# Reading a minibinder interface on a DUF4440 protein

The binder covers a patch of helix, strands and loops on a DUF4440 domain-containing protein from Streptosporangiales, where acidic, polar and hydrophobic side chains meet.

Target sequence: MSLEKELRDLEEKGWAAISVGDGQFYRELVTDRTICVEPDGLQTGHELADDIDANKSPFEDYKLENVKVLELGAESALITYRSTVRLKGTDMSFQLYMTSVYERSGNAWKLAFHQQTPVKQEG

Starting minibinder, 89 residues: SVEIIEVDGKPASALFLSRFKAEETGYDQIIYNLRLDGPTRYIIVKRKEGEAEWEVLQKSGPKLSDDELKQAGDAIIALFEEVLEELAQ

The two are predicted to dock like this:
């Protein structure tokens, strides 16, 4: 399996977990070192997981496009993409530019860094 | 950009996510991400074209009290109405 497919599959599982409010997926994915950057400040990986638990089933659909992977080293890589997300029970969608950095820990990838940037709405 | 608003005497972060005009129903709909006391919430404010009343609803996250939701909605609507006034000039 290519690095891109491996990390894309992991991000897809993350979106599935977010969409049903499964914070346990993220508690297992993050470490005490994880840094999340939000528009209003920094969050820990555990705070990210707690936020996901609190947001019970927020999304109906999601789609990842323009996936790119940057290999940073033998055990670290960055994945970036644009996601389109639709709120549950609505026709309303929005887009996010996503960046995640993963580090290997044994045979597993762990989330080291996460940032989302809202995409400026197109007219 | 993130705007700081006040909800029940506490600061909250309000982030505009998107605006949608639903052609078939005539609704003008705005999605905000609101952080108050840690977790985020998705707040929708919407109004049918030609009407004065805004409807405010929370789509996800820890439930705000009716009073908290009204305060958040009123503040979000005020921010957005300033933008609309500028565009009309």
């Amino acid at each position: 399996m290519s690095l891109e497919k491996e990390l894309r599959d992991l991000e897809e599982k993350g979106w599935a977990a977010i969409s049903v409010g499964d914070g346990q997926f993220y508690r297992e994915l993050v470490t005490d070192r994880t840094i999340c950057v939000e528009p209003d400040g920094l969050q820990t990986g555990h705070e990210l997981a707690d936020d996901i638990d609190a947001n019970k089933s927020p999304f109906e659909d999601y789609k990842l496009e323009n996936v790119k992977v940057l290999e940073l080293g033998a055990e670290s890589a960055l994945i970036t993409y644009r996601s389109t997300v639709r709120l549950k029970g609505t026709d309303m969608s929005f887009q996010l530019y996503m960046t995640s950095v993963y580090e290997r820990s044994g045979n597993a990838w762990k989330l080291a860094f996460h940032q989302q940037t809202p995409v400026k709405q197109e007219g | 950009s993130v705007e700081i608003i006040e909800v029940d005497g506490k600061p909250a972060s309000a982030l505009f996510l998107s605006r949608f005009k639903a052609e078939e129903t005539g609704y003008d709909q705005i999605i905000y991400n609101l952080r108050l006391d840690g977790p985020t919430r998705y707040i929708i404010v919407k109004r049918k074209e030609g009407e004065a009343e805004w409807e405010v609803l929370q789509k996800s996250g820890p439930k705000l009290s009716d009073d908290e939701l009204k305060q958040a909605g009123d503040a979000i609507i005020a921010l957005f109405e300033e933008v609309l006034e500028e565009l009309a000039q």

All structures and outcomes here are predictions, with no measured affinities behind them. Each variant applies mutations to the running best binder, initially the starting design.

## Q29M/I31W/P62Y

Q: How do two strand 3 mutations and a loop tyrosine fare?

A: Q29M/I31W/P62Y ranks far worse. Originally, binder Gln29 touches target Met92, binder Ile31 meets target Leu87 and Met92, and binder Pro62 rests on target Ala54. The variant cannot be placed reliably, leaving the cause open.

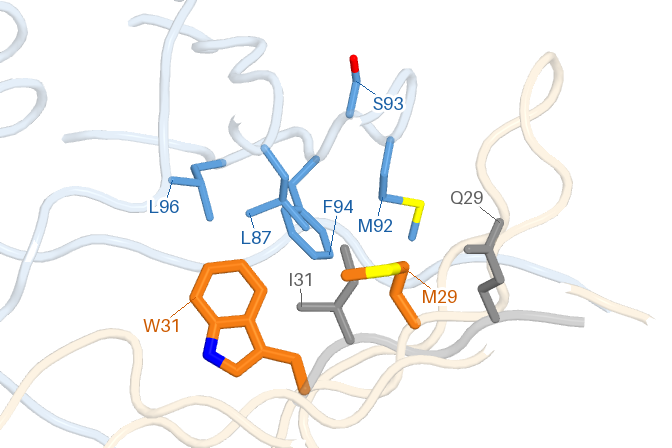
I31W and Q29M near target Leu87, Met92 and Phe94, with old side chains gray, new ones orange and target residues blue. Each close-up shows one of several predicted models, with close polar atoms joined by dashes; the description keeps to bonds found in a majority of the models.

## F20D

Q: Can aspartate replace a ring on strand 2?

A: With F20D, predicted affinity falls sharply. Binder Phe20 lies against target Met92 and Ser93. The new pose is uncertain, but a charge probably suits the greasy methionine poorly.

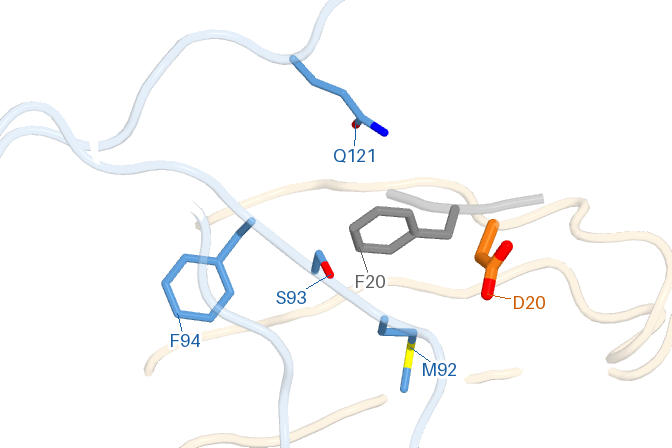
F20D, overlaid on the earlier pose, near target Met92 and Ser93.

## R19Y/F20D/Y42I

Q: What if mutations on strands 2 and 4 accompany that aspartate?

A: R19Y/F20D/Y42I ranks worse. Binder Arg19 only grazes target Gln121, whereas binder Tyr42 nestles among target Pro58, Phe59, Leu87 and Phe94. Without a dependable pose, the milder loss than with F20D alone goes unexplained.

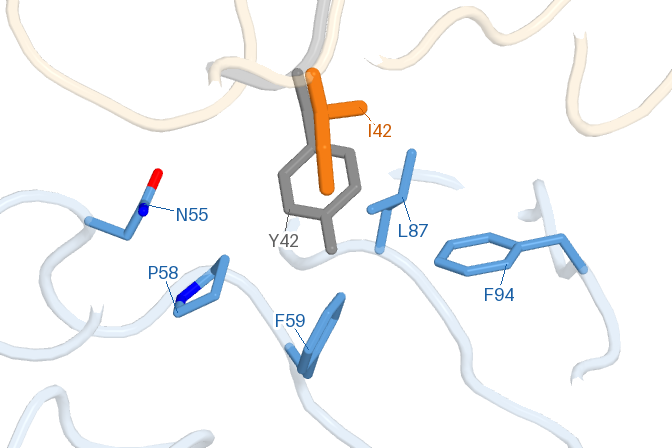
Y42I beside target Pro58, Phe59, Leu87 and Phe94.

## R35N/T40V/P62M

Q: What follows from changing strand 3, strand 4 and a loop together?

A: R35N/T40V/P62M is strongly disfavored by the calculation. Binder Arg35 forms a salt bridge with target Asp40, and binder Thr40 hydrogen-bonds to target Asp51. Losing the charge or hydroxyl may matter, but no trustworthy pose emerges.

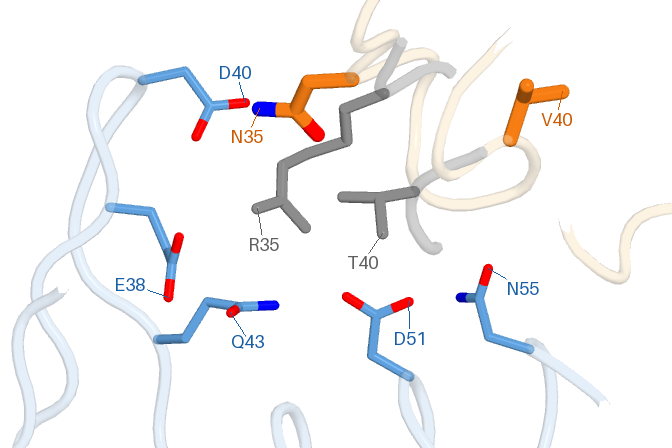
R35N and T40V, overlaid on the earlier pose, near target Asp40, Asp51 and Asn55.

## S18N/I31S/G61Q

Q: How do three polar replacements compare?

A: Computed binding goes far down with S18N/I31S/G61Q, and the placement is unresolved. Binder Ser18 hydrogen-bonds to target Gln121, and the binder's Gly61 backbone to target Asn55. Disturbing either bond, or shrinking binder Ile31, could be responsible.

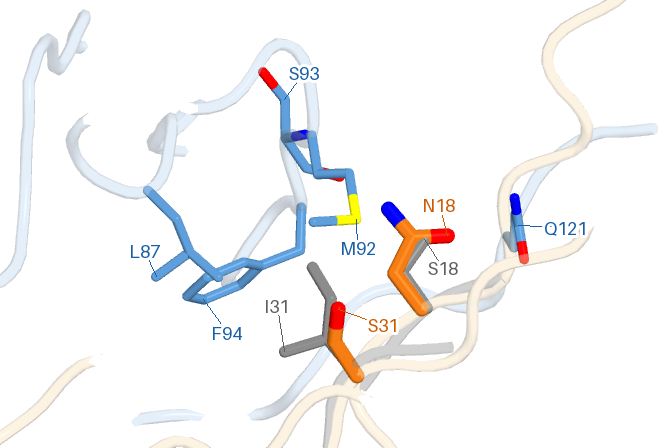
S18N and I31S, overlaid on the earlier pose, near target Leu87, Met92 and Gln121.

## I31Y

Q: Does tyrosine suit this strand 3 position?

A: I31Y ranks worse and yields no reliable pose. The space binder Ile31 occupies beside target Leu87 and Met92 may not accommodate a long ring.

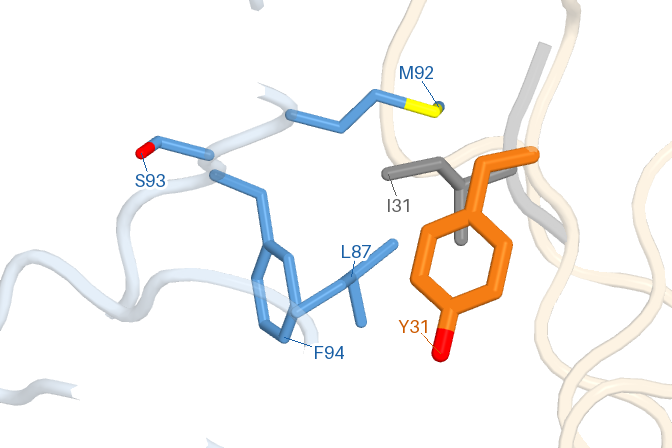
I31Y beside target Leu87, Met92 and Phe94.

## I31R

Q: What about arginine there?

A: Predicted affinity falls steeply with I31R. Its contacts are uncertain, but a long, charged side chain seems a poor substitute for isoleucine against hydrophobic target Leu87 and Met92.

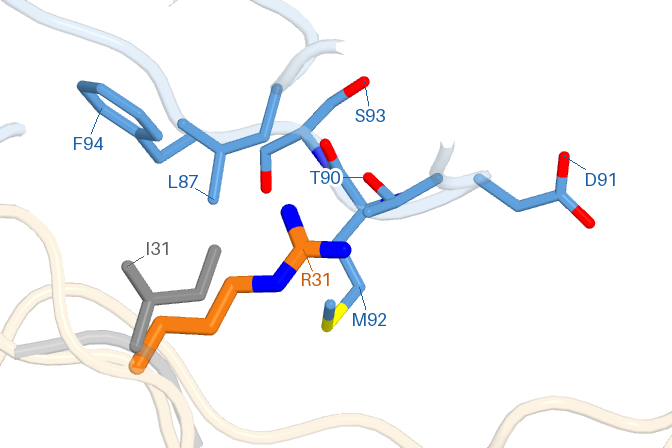
I31R, overlaid on the earlier pose, near target Leu87 and Met92.

## Q29W

Q: What does tryptophan do two residues earlier?

A: Q29W leaves computed binding about level and is not kept. Both side chains touch target Met92, so the larger ring finds no new partner.

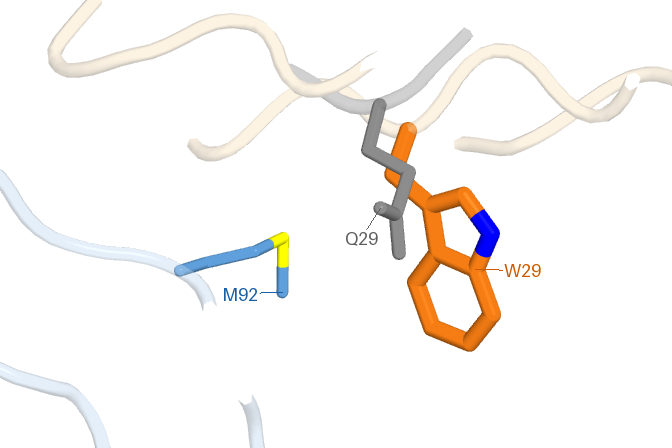
Q29W beside target Met92.

## R35Q

Q: Can glutamine stand in for the strand 3 arginine?

A: R35Q ranks far worse. The pose is unsettled, but a neutral amide cannot reproduce the salt bridge to target Asp40, a likely reason.

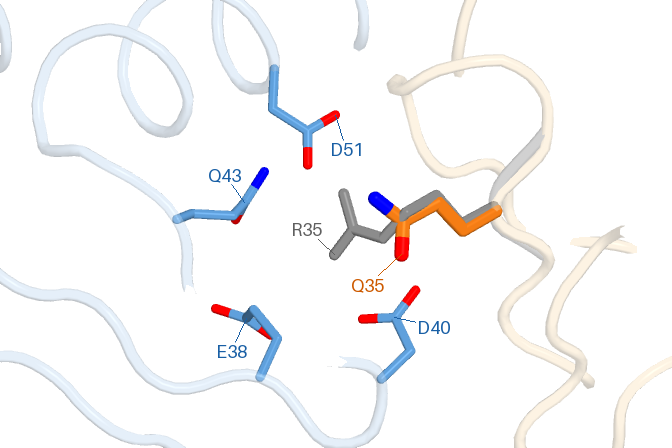
R35Q, overlaid on the earlier pose, near target Glu38, Asp40 and Asp51.

## S18T

Q: What does one added methyl group do on strand 2?

A: The calculation disfavors S18T. Branching might disturb the hydrogen bond to target Gln121, though the model is too uncertain to show this.

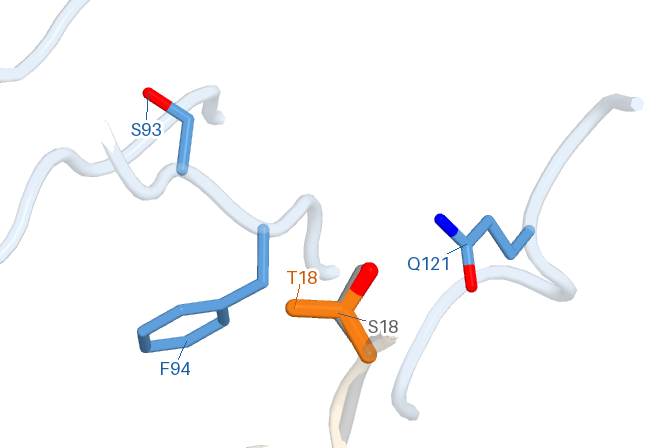
S18T, overlaid on the earlier pose, near target Ser93, Phe94 and Gln121.

## I44N

Q: How does a polar amide fare on strand 4?

A: I44N ranks about the same and is not carried forward. Binder Ile44 touches target Leu87 and Met92, while asparagine keeps only the latter, suggesting the leucine contact is dispensable here.

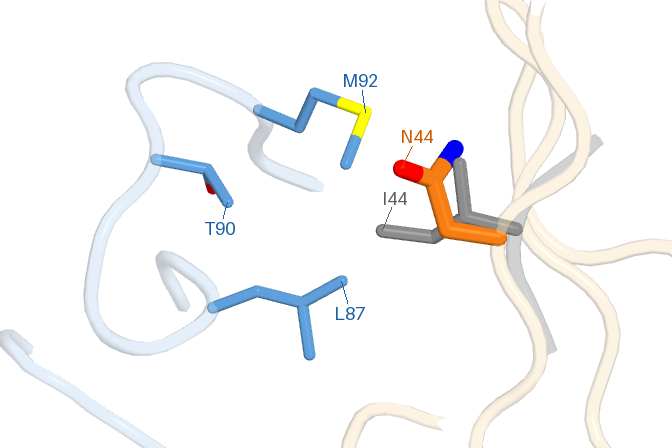
I44N beside target Leu87, Thr90 and Met92.

## L17F

Q: What if a strand 2 leucine becomes aromatic?

A: Computed binding goes down with L17F. Binder Leu17 sits against target Phe94 and Pro118. A rigid ring may fit less well, but no firm pose confirms it.

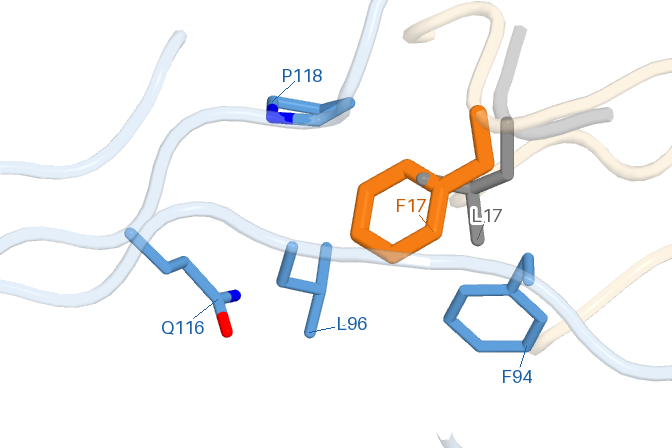
L17F beside target Phe94 and Pro118.

## P39L

Q: What happens when leucine replaces the strand 4 proline?

A: Predicted affinity rises greatly, making P39L the running best. The proline touches target Ala54, whereas leucine lies against target Asp51. Binder Arg35 gains contact with target Glu38 and Pro39, although some contacts vanish, including binder Ser13's hydrogen bond to target Asp40. Removing proline's backbone constraint may let the strand settle differently.

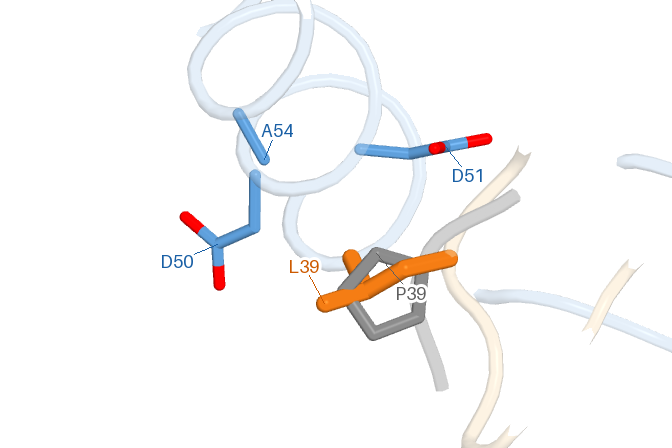
P39L beside target Asp50, Asp51 and Ala54.

## V2L/L39H/T40N

Q: How does histidine fare there, alongside mutations on strands 1 and 4?

A: The modelled interface deteriorates badly with V2L/L39H/T40N. Binder Leu2 still touches target Pro39, binder His39 adds a hydrogen bond to target Asp51, and binder Asn40 retains the bonds to target Asp51 and Asn55. These contacts do not explain the loss.

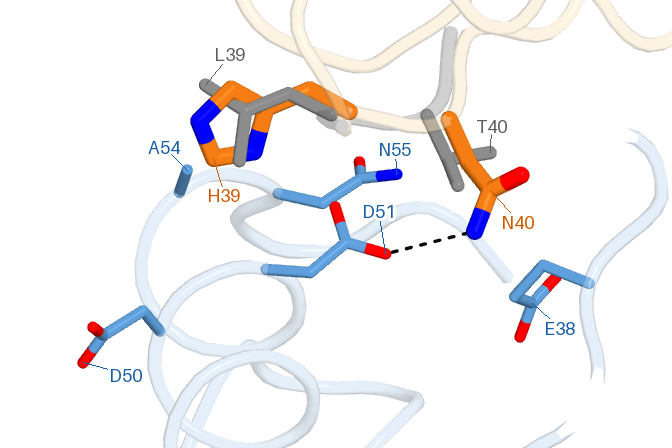
T40N and L39H near target Asp51 and Asn55.

## R35Y

Q: Can an aromatic ring replace the strand 3 arginine?

A: R35Y ranks far worse, with no credible placement. In the running best, binder Arg35 forms salt bridges with target Asp40 and Asp51. Like glutamine, tyrosine lacks the charge these acids appear to prefer.

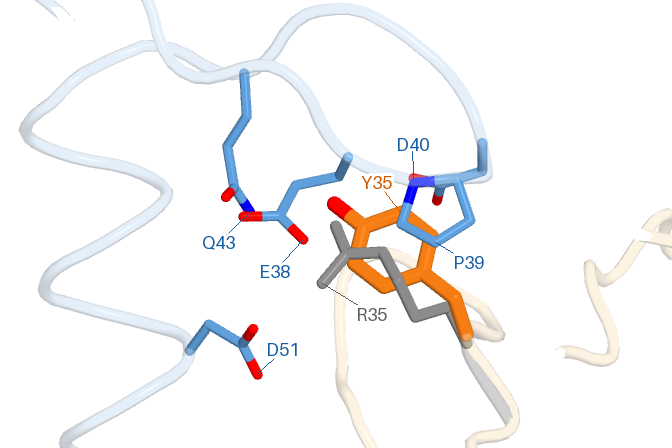
R35Y, overlaid on the earlier pose, near target Glu38, Asp40 and Asp51.

## R19Y/I30A/I44V

Q: What comes of a strand 2 tyrosine plus smaller residues on strands 3 and 4?

A: The modelled interface improves, and R19Y/I30A/I44V joins P39L in the running best. Binder Tyr19 keeps the backbone hydrogen bond to target Gln121 and now also leans against it. Binder Ala30, like its predecessor, hardly reaches target Met92, while binder Val44 keeps that methionine but loses target Leu87. Elsewhere, binder Leu15 regains target Pro39, and binder Ile31 adds target Ser93 and Phe94. Broader packing may explain the gain, but no single mutation can be credited.

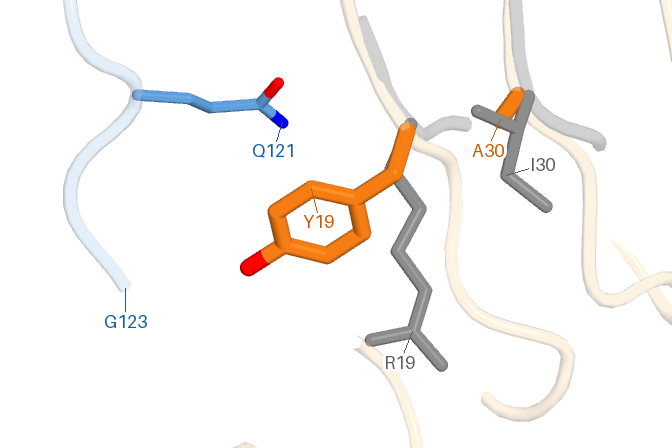
R19Y and I30A with target Gln121 and Gly123.

## L15K/R35N/K59H

Q: What does rearranging charge across strands 2, 3 and 5 do?

A: Computed binding drops sharply with L15K/R35N/K59H, whose pose is undetermined. Beforehand, binder Leu15 touches target Pro39 and Pro118, binder Lys59 meets target Leu87, and binder Arg35 pairs with target Glu38, Asp40 and Asp51. Losing those salt bridges would fit earlier results, though the other mutations may contribute.

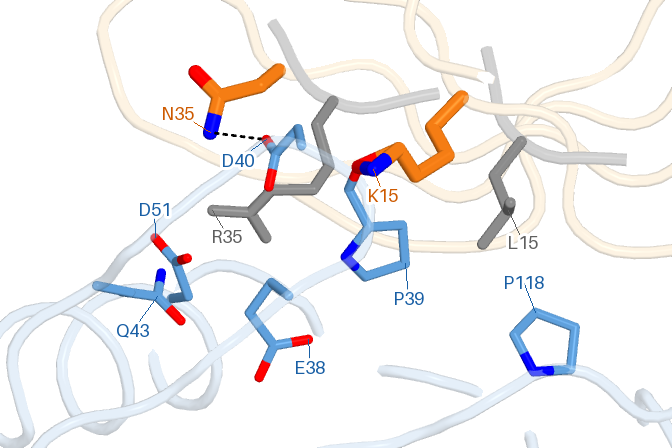
R35N and L15K near target Glu38, Pro39, Asp40, Asp51 and Pro118.

## The final design: R19Y/I30A/P39L/I44V

The overall best ranks far better than the start, with a confidently predicted interface.

Final sequence: SVEIIEVDGKPASALFLSYFKAEETGYDQAIYNLRLDGLTRYIVVKRKEGEAEWEVLQKSGPKLSDDELKQAGDAIIALFEEVLEELAQ

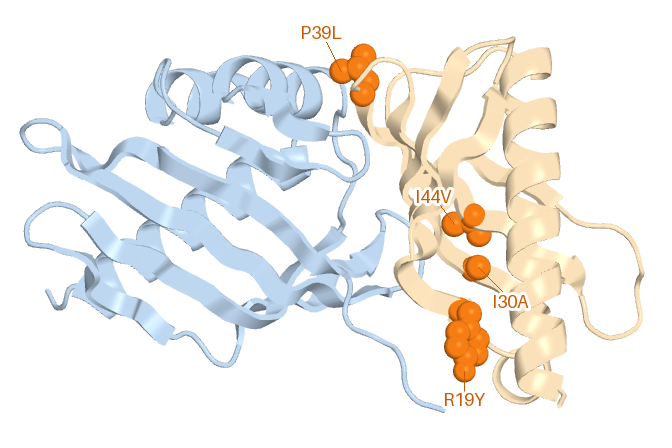
The final complex, with target pale blue, binder pale orange and side chains that differ from the start as orange spheres.

## What this target wants

The predictions favor arginine at binder position 35, facing target Glu38, Asp40 and Asp51 and hydrogen-bonding to target Gln43. Every variant with a neutral residue there ranks far worse. Nearby, they strongly prefer leucine over proline at binder position 39.

Against the target's hydrophobic Leu87, Met92, Phe94 and Pro118, they favor binder Leu17, Phe20 and Ile31, with small, polar Ser18 alongside. Binder Thr40 supplies hydrogen bonds and Tyr42 broad packing, though neither is tested alone. Binder positions 29 and 44 appear tolerant, and Tyr19, Ala30 and Val44 are favored as a set.

On the binder, the calculations argue against aspartate at 20, arginine at 31, aromatic rings at 17 or 31, and threonine at 18. Neither extra bulk nor an added hydrogen bond guarantees higher predicted affinity.